Target: TIR domain-containing protein, from Bacteria: MIFLSHNHNDKGIIEPIAIRLADIFGQDQVFYDSWSMQPGDGIIDKMNEGLEKTTHFFFFVSANSLKSNMVKMEWQNAIFKASNGKCKVIPVRLDSSSMPAILSQSLYIDLYSNGLDASIGQMVNVIQGNSTFSSSNNVFSNLTFELTQKSENELEIKIAANYYLEPIPNFLILVDNEDGELKFELPNENMFVGGFNKGVPLNNGRVVNAQLMRAPRGITPTIPLRILMKKTDGVDFKFIGVLHQTSEEEYQPIPIKQ
Starting binder, a nanobody: QVQLQESGGGLVQAGGSLRLSCAASGTIFRDYDMGWYRQAPGKERELVASISITDVTYYADSVKGRFTISRDNAKNTVYLQMNSLKPEDTAVYYCAVDLDISVGRRRGPNYWGQGTQVTVSS

This is the structural model for those sequences.
Amino acid sequence: MIFLSHNHNDKGIIEPIAIRLADIFGQDQVFYDSWSMQPGDGIIDKMNEGLEKTTHFFFFVSANSLKSNMVKMEWQNAIFKASNGKCKVIPVRLDSSSMPAILSQSLYIDLYSNGLDASIGQMVNVIQGNSTFSSSNNVFSNLTFELTQKSENELEIKIAANYYLEPIPNFLILVDNEDGELKFELPNENMFVGGFNKGVPLNNGRVVNAQLMRAPRGITPTIPLRILMKKTDGVDFKFIGVLHQTSEEEYQPIPIKQ
Amino acid sequence: QVQLQESGGGLVQAGGSLRLSCAASGTIFRDYDMGWYRQAPGKERELVASISITDVTYYADSVKGRFTISRDNAKNTVYLQMNSLKPEDTAVYYCAVDLDISVGRRRGPNYWGQGTQVTVSS
């Protein structure tokens, strides 16, 4: 059971997290707000029932939550359970507020500095027991890609959203091929927006070429995006990887799925 | 836990050859790009060679034509064959996994080895 301890005034930030964790682990595994409540249920009784079953307690730290007696009672009970090895307590920073001293002794998830997608990746890793907090790169990703050689001159890239809708359908296909060696198509779409970009500097100091691909729709768990790369005889595919746009000027790699 | 262990460094005369090896424990080896970085005293660590998940290779201009990167996924091992070595190749060489191929916010490779010293004498 995953418990998301937060103040009601922070609900706008927490609800997207709860929905995404519920899509990954199941709604019955996530205690958030009124999801487990039915008409006639007592709020305190449901909170105590959820805390008793909790294996991972996420405390969302903000000015709002630090002033809440309900939230304080929740994380104080979770700390008691954690002292017996029955629960992990994971602070998640929402703003510049200081954490309670007992919680600041361990690593925390910094949503305020690192953003939503990175923080969800860290939460998933902690829930799955994949060790300490780390960079979100290639540890958890909603998006993955697969490569399929369709023919000698055709390589398909399938981009899948494994858990929830990805609304930003903007990708860079990284290659060492020269301009004119490859043609890119979306076989299941009428069009895409983009072009071949030469001399793209990567953060590791490499300079590569890239095809910008802006699909006409988001990526859903039921409808992946298929990209077909074509070449002529005598040309090799020099495929490097797939980047997804995570902000206005930022592209991050998505992992290959076997 | 992923652990990276370099070997094959040492002292060699200019014009000689060395082969560096990096053995990885775990199963993530084939799903990531891999590479070799080097750091000479007082200099920043630089990417020397990399190999992509589809075996596309990259070499820094200073080593192109002299160094060859390869990997053996069955042994979870990446290799750097260094030929025609020069004194300016003297550095600590680091194996890295999950290289930073991103654009914009830098984060660095997720996994590093301990490093192996290569010294090229005149």

The structures here are computed models, and the binding outcomes are predictions too, with no measured affinity behind any of them.

## Step 1: Y58K/I101L/V103S

The first step makes three substitutions in the starting design, which serves as the reference: Y58K in CDR2, and I101L and V103S in CDR3 (numbering is sequential along each chain). The triple variant is predicted to bind far worse, so the reference stays.

In the reference, binder Y58 lies against target R206. I101 sits among target L174, L202, L243 and P253, and V103 pairs backbone to backbone with target Y251. The model finds no dependable placement for the variant, so its new contacts can't be read. One likely problem is K58, which brings a positive charge towards the positive R206, but the three substitutions can't be separated.

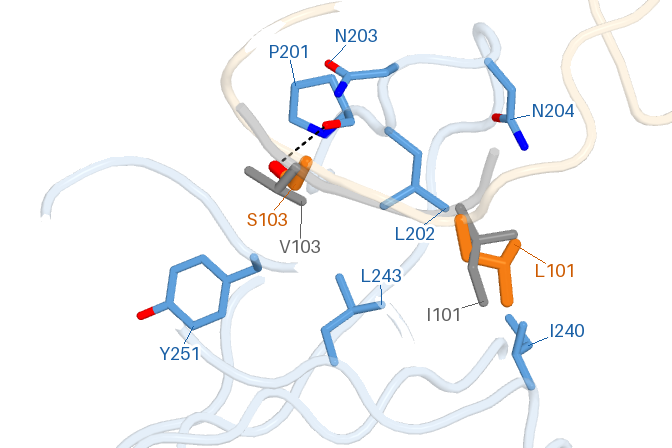
Close-up of V103S and I101L, with the old side chains in gray, the new ones in orange and target residues including L202, L243 and Y251 in blue. The close-ups each come from a single predicted structure, whose polar contacts are dashed; some don't hold up in repeat predictions, and the text doesn't count them.

## Step 2: S52D

S52D is a single substitution in CDR2. By the model, this variant is much less likely to bind, and the reference is kept.

The side chain of binder S52 hydrogen-bonds to the backbone of target F239. With aspartate there, the model no longer settles on a reliable binding arrangement. The probable reason is charge: a small, neutral hydroxyl gives way to a larger, negatively charged group.

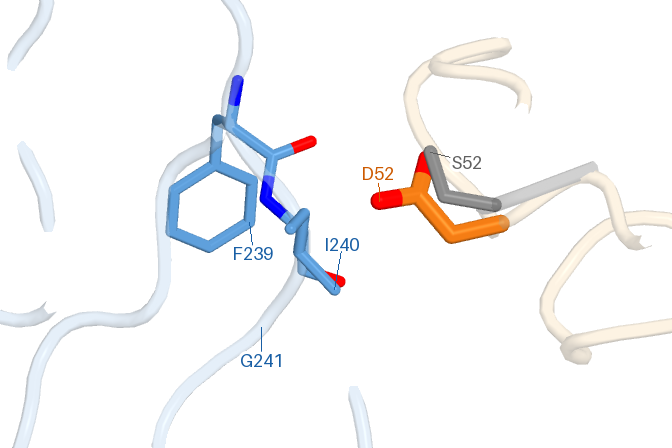
Close-up of S52D, the variant laid onto the earlier design's pose, with target residues F239, I240 and G241.

## Step 3: S102L

Next comes S102L, in the middle of CDR3. Predicted binding is far weaker, and the reference does not change.

Binder S102 is busy. Its backbone pairs with the backbone of target N203 and also bonds to that residue's side chain, while its own side chain makes a further hydrogen bond to N203 and the residue rests against Q252. No trustworthy pose emerges for the leucine variant. Leucine is bulkier and has no hydroxyl, which probably suits this polar neighborhood poorly.

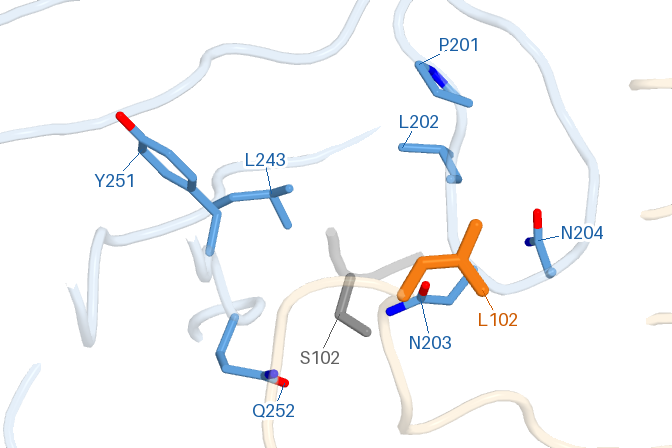
Close-up of S102L, the variant laid onto the earlier design's pose, with target residues including N203, N204 and Q252.

## Step 4: T54V

T54V changes another CDR2 residue that faces F239. The variant is predicted to bind worse, though the drop is smaller than in the steps so far, and the reference stays in place.

Here the variant's pose can be read. The side chain of T54 hydrogen-bonds to the backbone of target F239, whereas V54 only makes nonpolar contact with the same residue. Valine and threonine are close in size, so the missing hydroxyl is the likeliest cause.

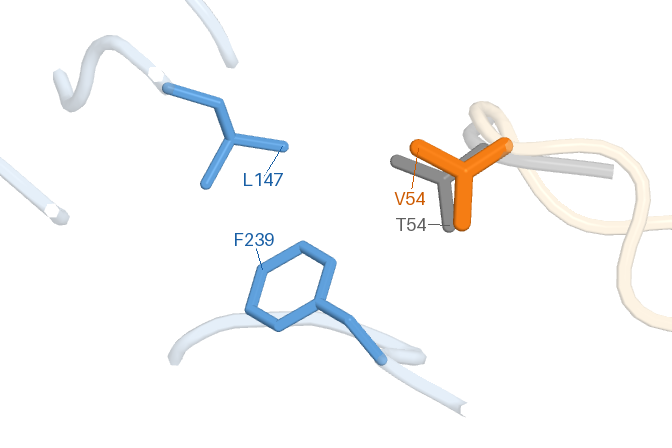
Close-up of T54V, with target residues L147 and F239.

## Step 5: G104T

G104T puts a side chain on a CDR3 glycine. The model rates the variant far less likely to bind, and the reference is retained.

The backbone of binder G104 hydrogen-bonds to target N203. Threonine could in principle keep a backbone bond, yet the model can't place the variant with any certainty. The added bulk, at a spot where glycine has no side chain at all, is a reasonable suspect.

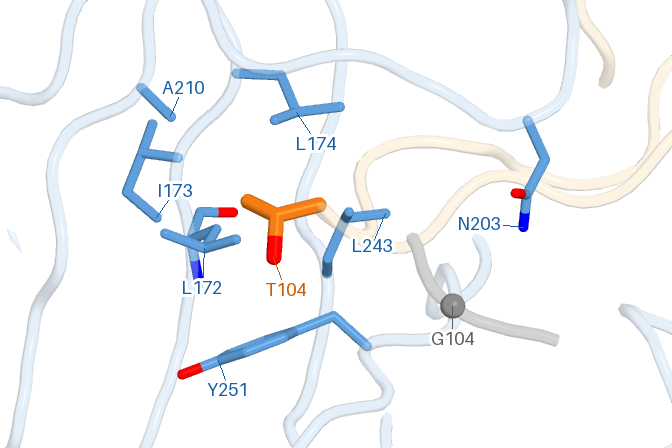
Close-up of G104T, the variant laid onto the earlier design's pose, with target residues including N203, L243 and Y251.

## Step 6: T57N/G104P

This step pairs T57N in CDR2 with G104P in CDR3. Together they are predicted to bind far worse, and the reference carries on unchanged.

Binder T57 makes only slight contact with target D176, while G104 provides the backbone hydrogen bond to N203. The variant has no dependable pose. Proline, like threonine, adds bulk at 104 and also stiffens the chain, so it may be the more harmful of the two, but this pair doesn't isolate it.

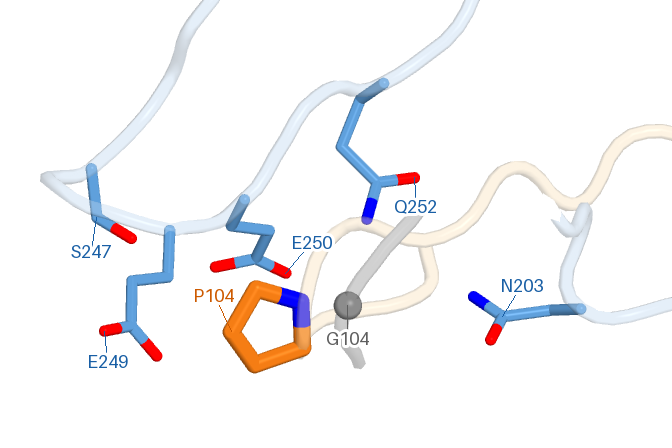
Close-up of G104P, the variant laid onto the earlier design's pose, with target residues including N203, E250 and Q252.

## Step 7: D100Q

D100Q replaces an acidic residue in CDR3 with a neutral amide. It is predicted to bind better, and becomes the new reference.

Binder D100 bonds through its backbone to target N204. Q100 pairs backbone to backbone with both N203 and N204 and lies against both. Elsewhere, Q1 gains a backbone bond to N138, I28 meets V139, and D31 exchanges its side-chain contact with I256 for a backbone pairing. I101 loses touch with L243, and S102 loses one of its bonds to N203. A neutral, polar side chain probably sits more easily beside two asparagines than a charged one does.

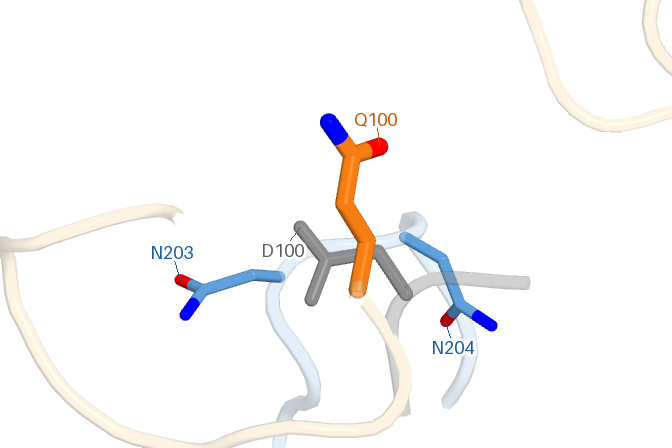
Close-up of D100Q, with target residues N203 and N204.

## Step 8: R105P/G108A

Two more CDR3 substitutions follow, R105P and G108A. With both in place, predicted binding is stronger, and the double variant takes over as the reference.

In the outgoing reference, binder R105 only grazes target E250, and P105 makes fuller contact with it. Position 108 touches Q252 lightly before and after. Nearby, the backbone of R106 gains a hydrogen bond to Q252, while Q1 loses its bond to N138. Proline's rigidity may help hold this part of the loop in place, though the gain belongs to the pair.

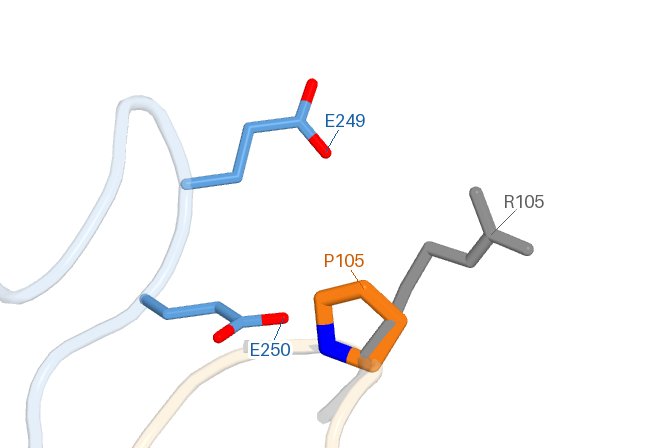
Close-up of R105P, with target residues E249 and E250.

## Step 9: S102T/V103D

S102T and V103D alter neighboring CDR3 residues. The pair is predicted to bind far worse, and the reference from step 8 stands.

Binder S102 still holds target N203 through several hydrogen bonds and rests against Q252. V103 pairs with the backbone of Y251 and also touches its side chain. None of this can be traced in the variant, which lacks a reliable pose. The more obvious suspect is V103D, which puts a negative charge where a nonpolar side chain was, but S102T could contribute.

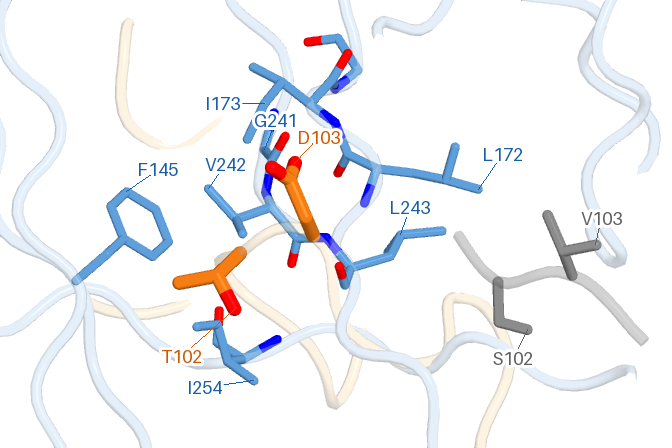
Close-up of S102T and V103D, the variant laid onto the earlier design's pose, with target residues including L172, L174 and L243.

## Step 10: Y32K/S102M/G104Y

Three substitutions arrive together: Y32K in CDR1, and S102M and G104Y in CDR3. The model makes this variant much less likely to bind, so the reference is untouched.

Binder Y32 lies across target P253, I254 and P255, while S102 and G104 both hydrogen-bond to N203. The variant's placement is too uncertain to show what replaces these contacts. All three changes look unfavorable on simple grounds of charge or size: lysine loses an aromatic ring beside nonpolar residues, and methionine and tyrosine are much larger than what they replace. Their shares can't be divided.

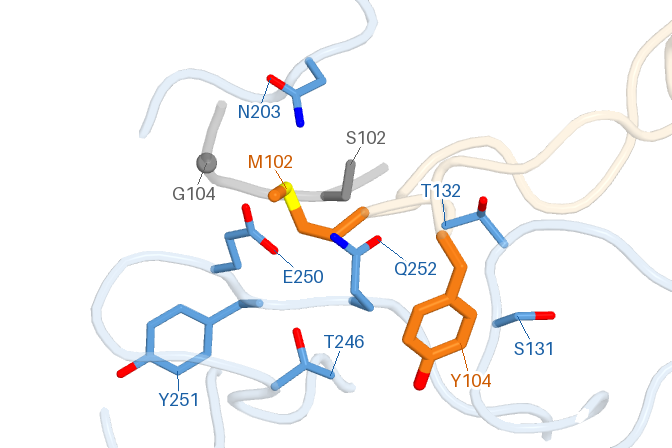
Close-up of S102M and G104Y, the variant laid onto the earlier design's pose, with target residues including N203, E250 and Q252.

## Step 11: D31N/D33R/R107N

D31N and D33R fall in CDR1, and R107N in CDR3. Predicted binding is far weaker for the triple variant, and the reference remains.

Binder D31 pairs backbone to backbone with target I256, D33 makes slight contact with I240, and R107 lies against N203. No firm pose is available for the variant. D33R is the most drastic change, swapping a negative charge for a larger, positive side chain, and may weigh most, but nothing here tests it alone.

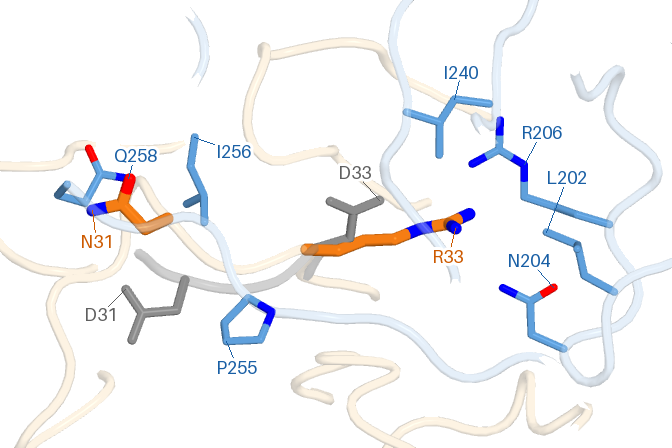
Close-up of D31N and D33R, the variant laid onto the earlier design's pose, with target residues including R206, I240, I256 and Q258.

## Step 12: D31E/Q100N/R107P

This step joins D31E in CDR1 to Q100N and R107P in CDR3. The combination is predicted to bind better and becomes the reference.

E31 keeps the backbone pairing with target I256 and adds contact with Q258, which its longer side chain may explain. N100 holds the same contacts with N203 and N204 as Q100 did, and P107 still lies against N203, as R107 did. L99, itself unchanged, now meets P253. The improvement belongs to the three together.

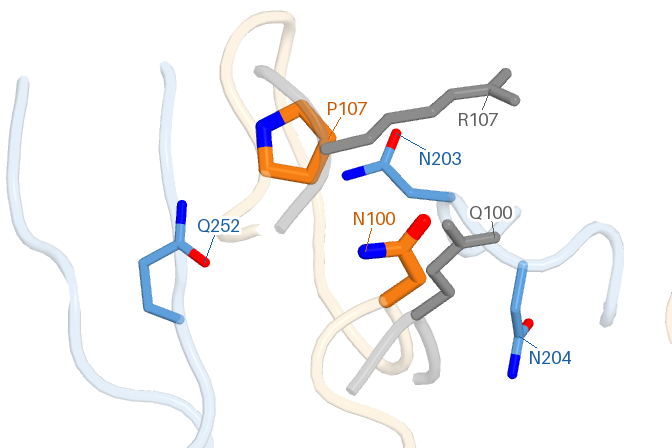
Close-up of Q100N and R107P, with target residues N203, N204 and Q252.

## Step 13: R106Y

R106Y trades a charged CDR3 side chain for an aromatic one. Predicted binding is about the same, and the reference is kept.

Binder R106 forms a salt bridge with target E250, lies against it, and bonds through its backbone to Q252. Y106 loses the salt bridge but still contacts E250, and its backbone bond moves to that residue. The retained contact may make up for the lost charge pairing.

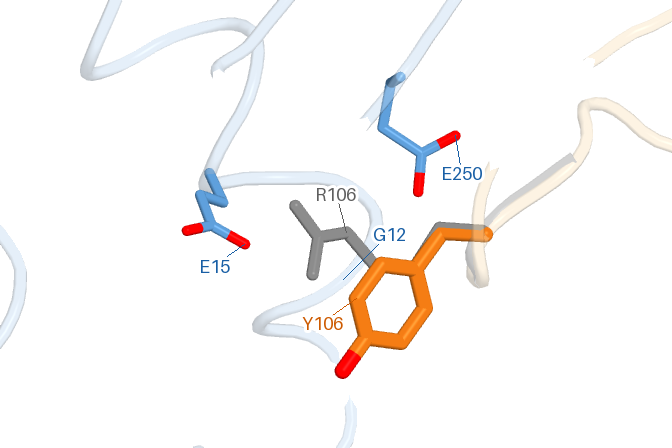
Close-up of R106Y, the old binder laid onto the new pose, with target residues G12, E15 and E250.

## Step 14: I101T/V103I

I101T and V103I shift nonpolar bulk from one CDR3 position to another. The model sees next to no difference in binding, and the reference holds.

Binder I101 touches target L202, whereas T101 hydrogen-bonds to N204 instead. I103 keeps the backbone pairing with Y251 and reaches V200, L202, L243 and Y251. Y111 gains contacts with N137 and N138, while L99 loses P253. The larger nonpolar side chain at 103 perhaps offsets the one lost at 101.

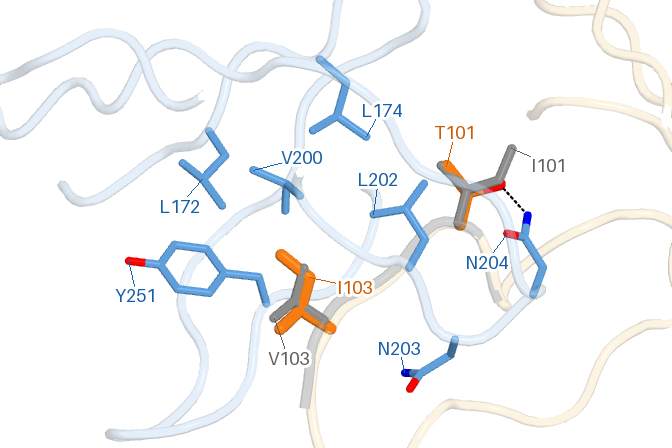
Close-up of V103I and I101T, with target residues including V200, L202, N204 and Y251.

## Step 15: Y32T/V103N

Y32T in CDR1 is combined with V103N in CDR3. This double variant is predicted to bind far worse, and the reference is not replaced.

Binder Y32 covers target P253, I254 and P255, and V103 pairs with the backbone of Y251. The model offers no dependable pose to compare. Both substitutions remove nonpolar surface, a plausible common cause, though neither is tested alone.

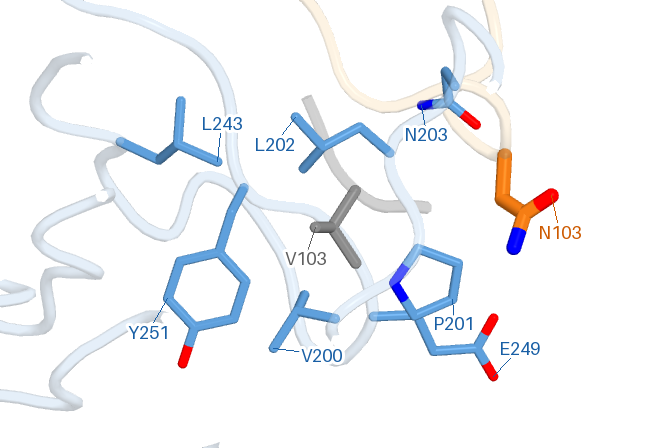
Close-up of V103N, the variant laid onto the earlier design's pose, with target residues including V200, L202, L243 and Y251.

## The overall best design

The best design is the one from step 12. It differs from the start by D31E, D100N, R105P, R107P and G108A, and is predicted to bind far better than the starting design.

Final binder: QVQLQESGGGLVQAGGSLRLSCAASGTIFREYDMGWYRQAPGKERELVASISITDVTYYADSVKGRFTISRDNAKNTVYLQMNSLKPEDTAVYYCAVDLNISVGPRPAPNYWGQGTQVTVSS

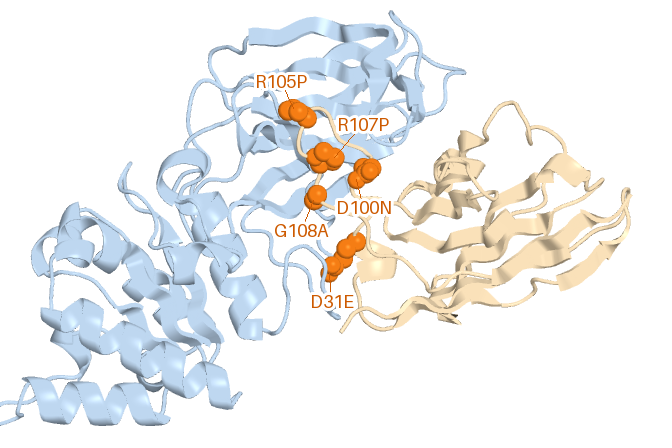
The whole final complex, with the target in pale blue, the binder in pale orange and the side chains that differ from the start as orange spheres.

## What this target wants from a binder

The predictions favor a CDR3 that runs along target N203, N204 and Y251, largely through backbone hydrogen bonds, with CDR1 and CDR2 contacting F239 and the stretch from P253 to Q258.

Small residues matter most clearly. Position 104 favors glycine: threonine alone is predicted to be far worse, and proline and tyrosine appear only in failing combinations. Position 102 favors serine, since leucine alone does badly and threonine and methionine fare no better in company. In CDR2, S52 and T54 each place a hydroxyl against the backbone of F239. A charge at 52 or a purely nonpolar side chain at 54 is best avoided.

Position 100 favors a neutral amide over aspartate. Glutamine shows this alone, while asparagine arrives with other changes. Position 103 seems to want a nonpolar side chain: valine works and isoleucine is tolerated alongside I101T, whereas serine, aspartate and asparagine all occur in variants predicted to be far worse. Position 101 is less clear, because threonine is accepted when 103 is isoleucine.

Other lessons are more tentative. An aromatic residue at 32 suits the nonpolar patch of P253, I254 and P255, and lysine and threonine there appear only in failing combinations. Tyrosine at 58 is a sensible choice beside R206, though lysine was never tried there alone. Glutamate at 31 and proline at 105 and 107 belong to improved combinations, so their separate worth is unknown. Position 106 is forgiving, with arginine and tyrosine predicted to do about equally well against E250.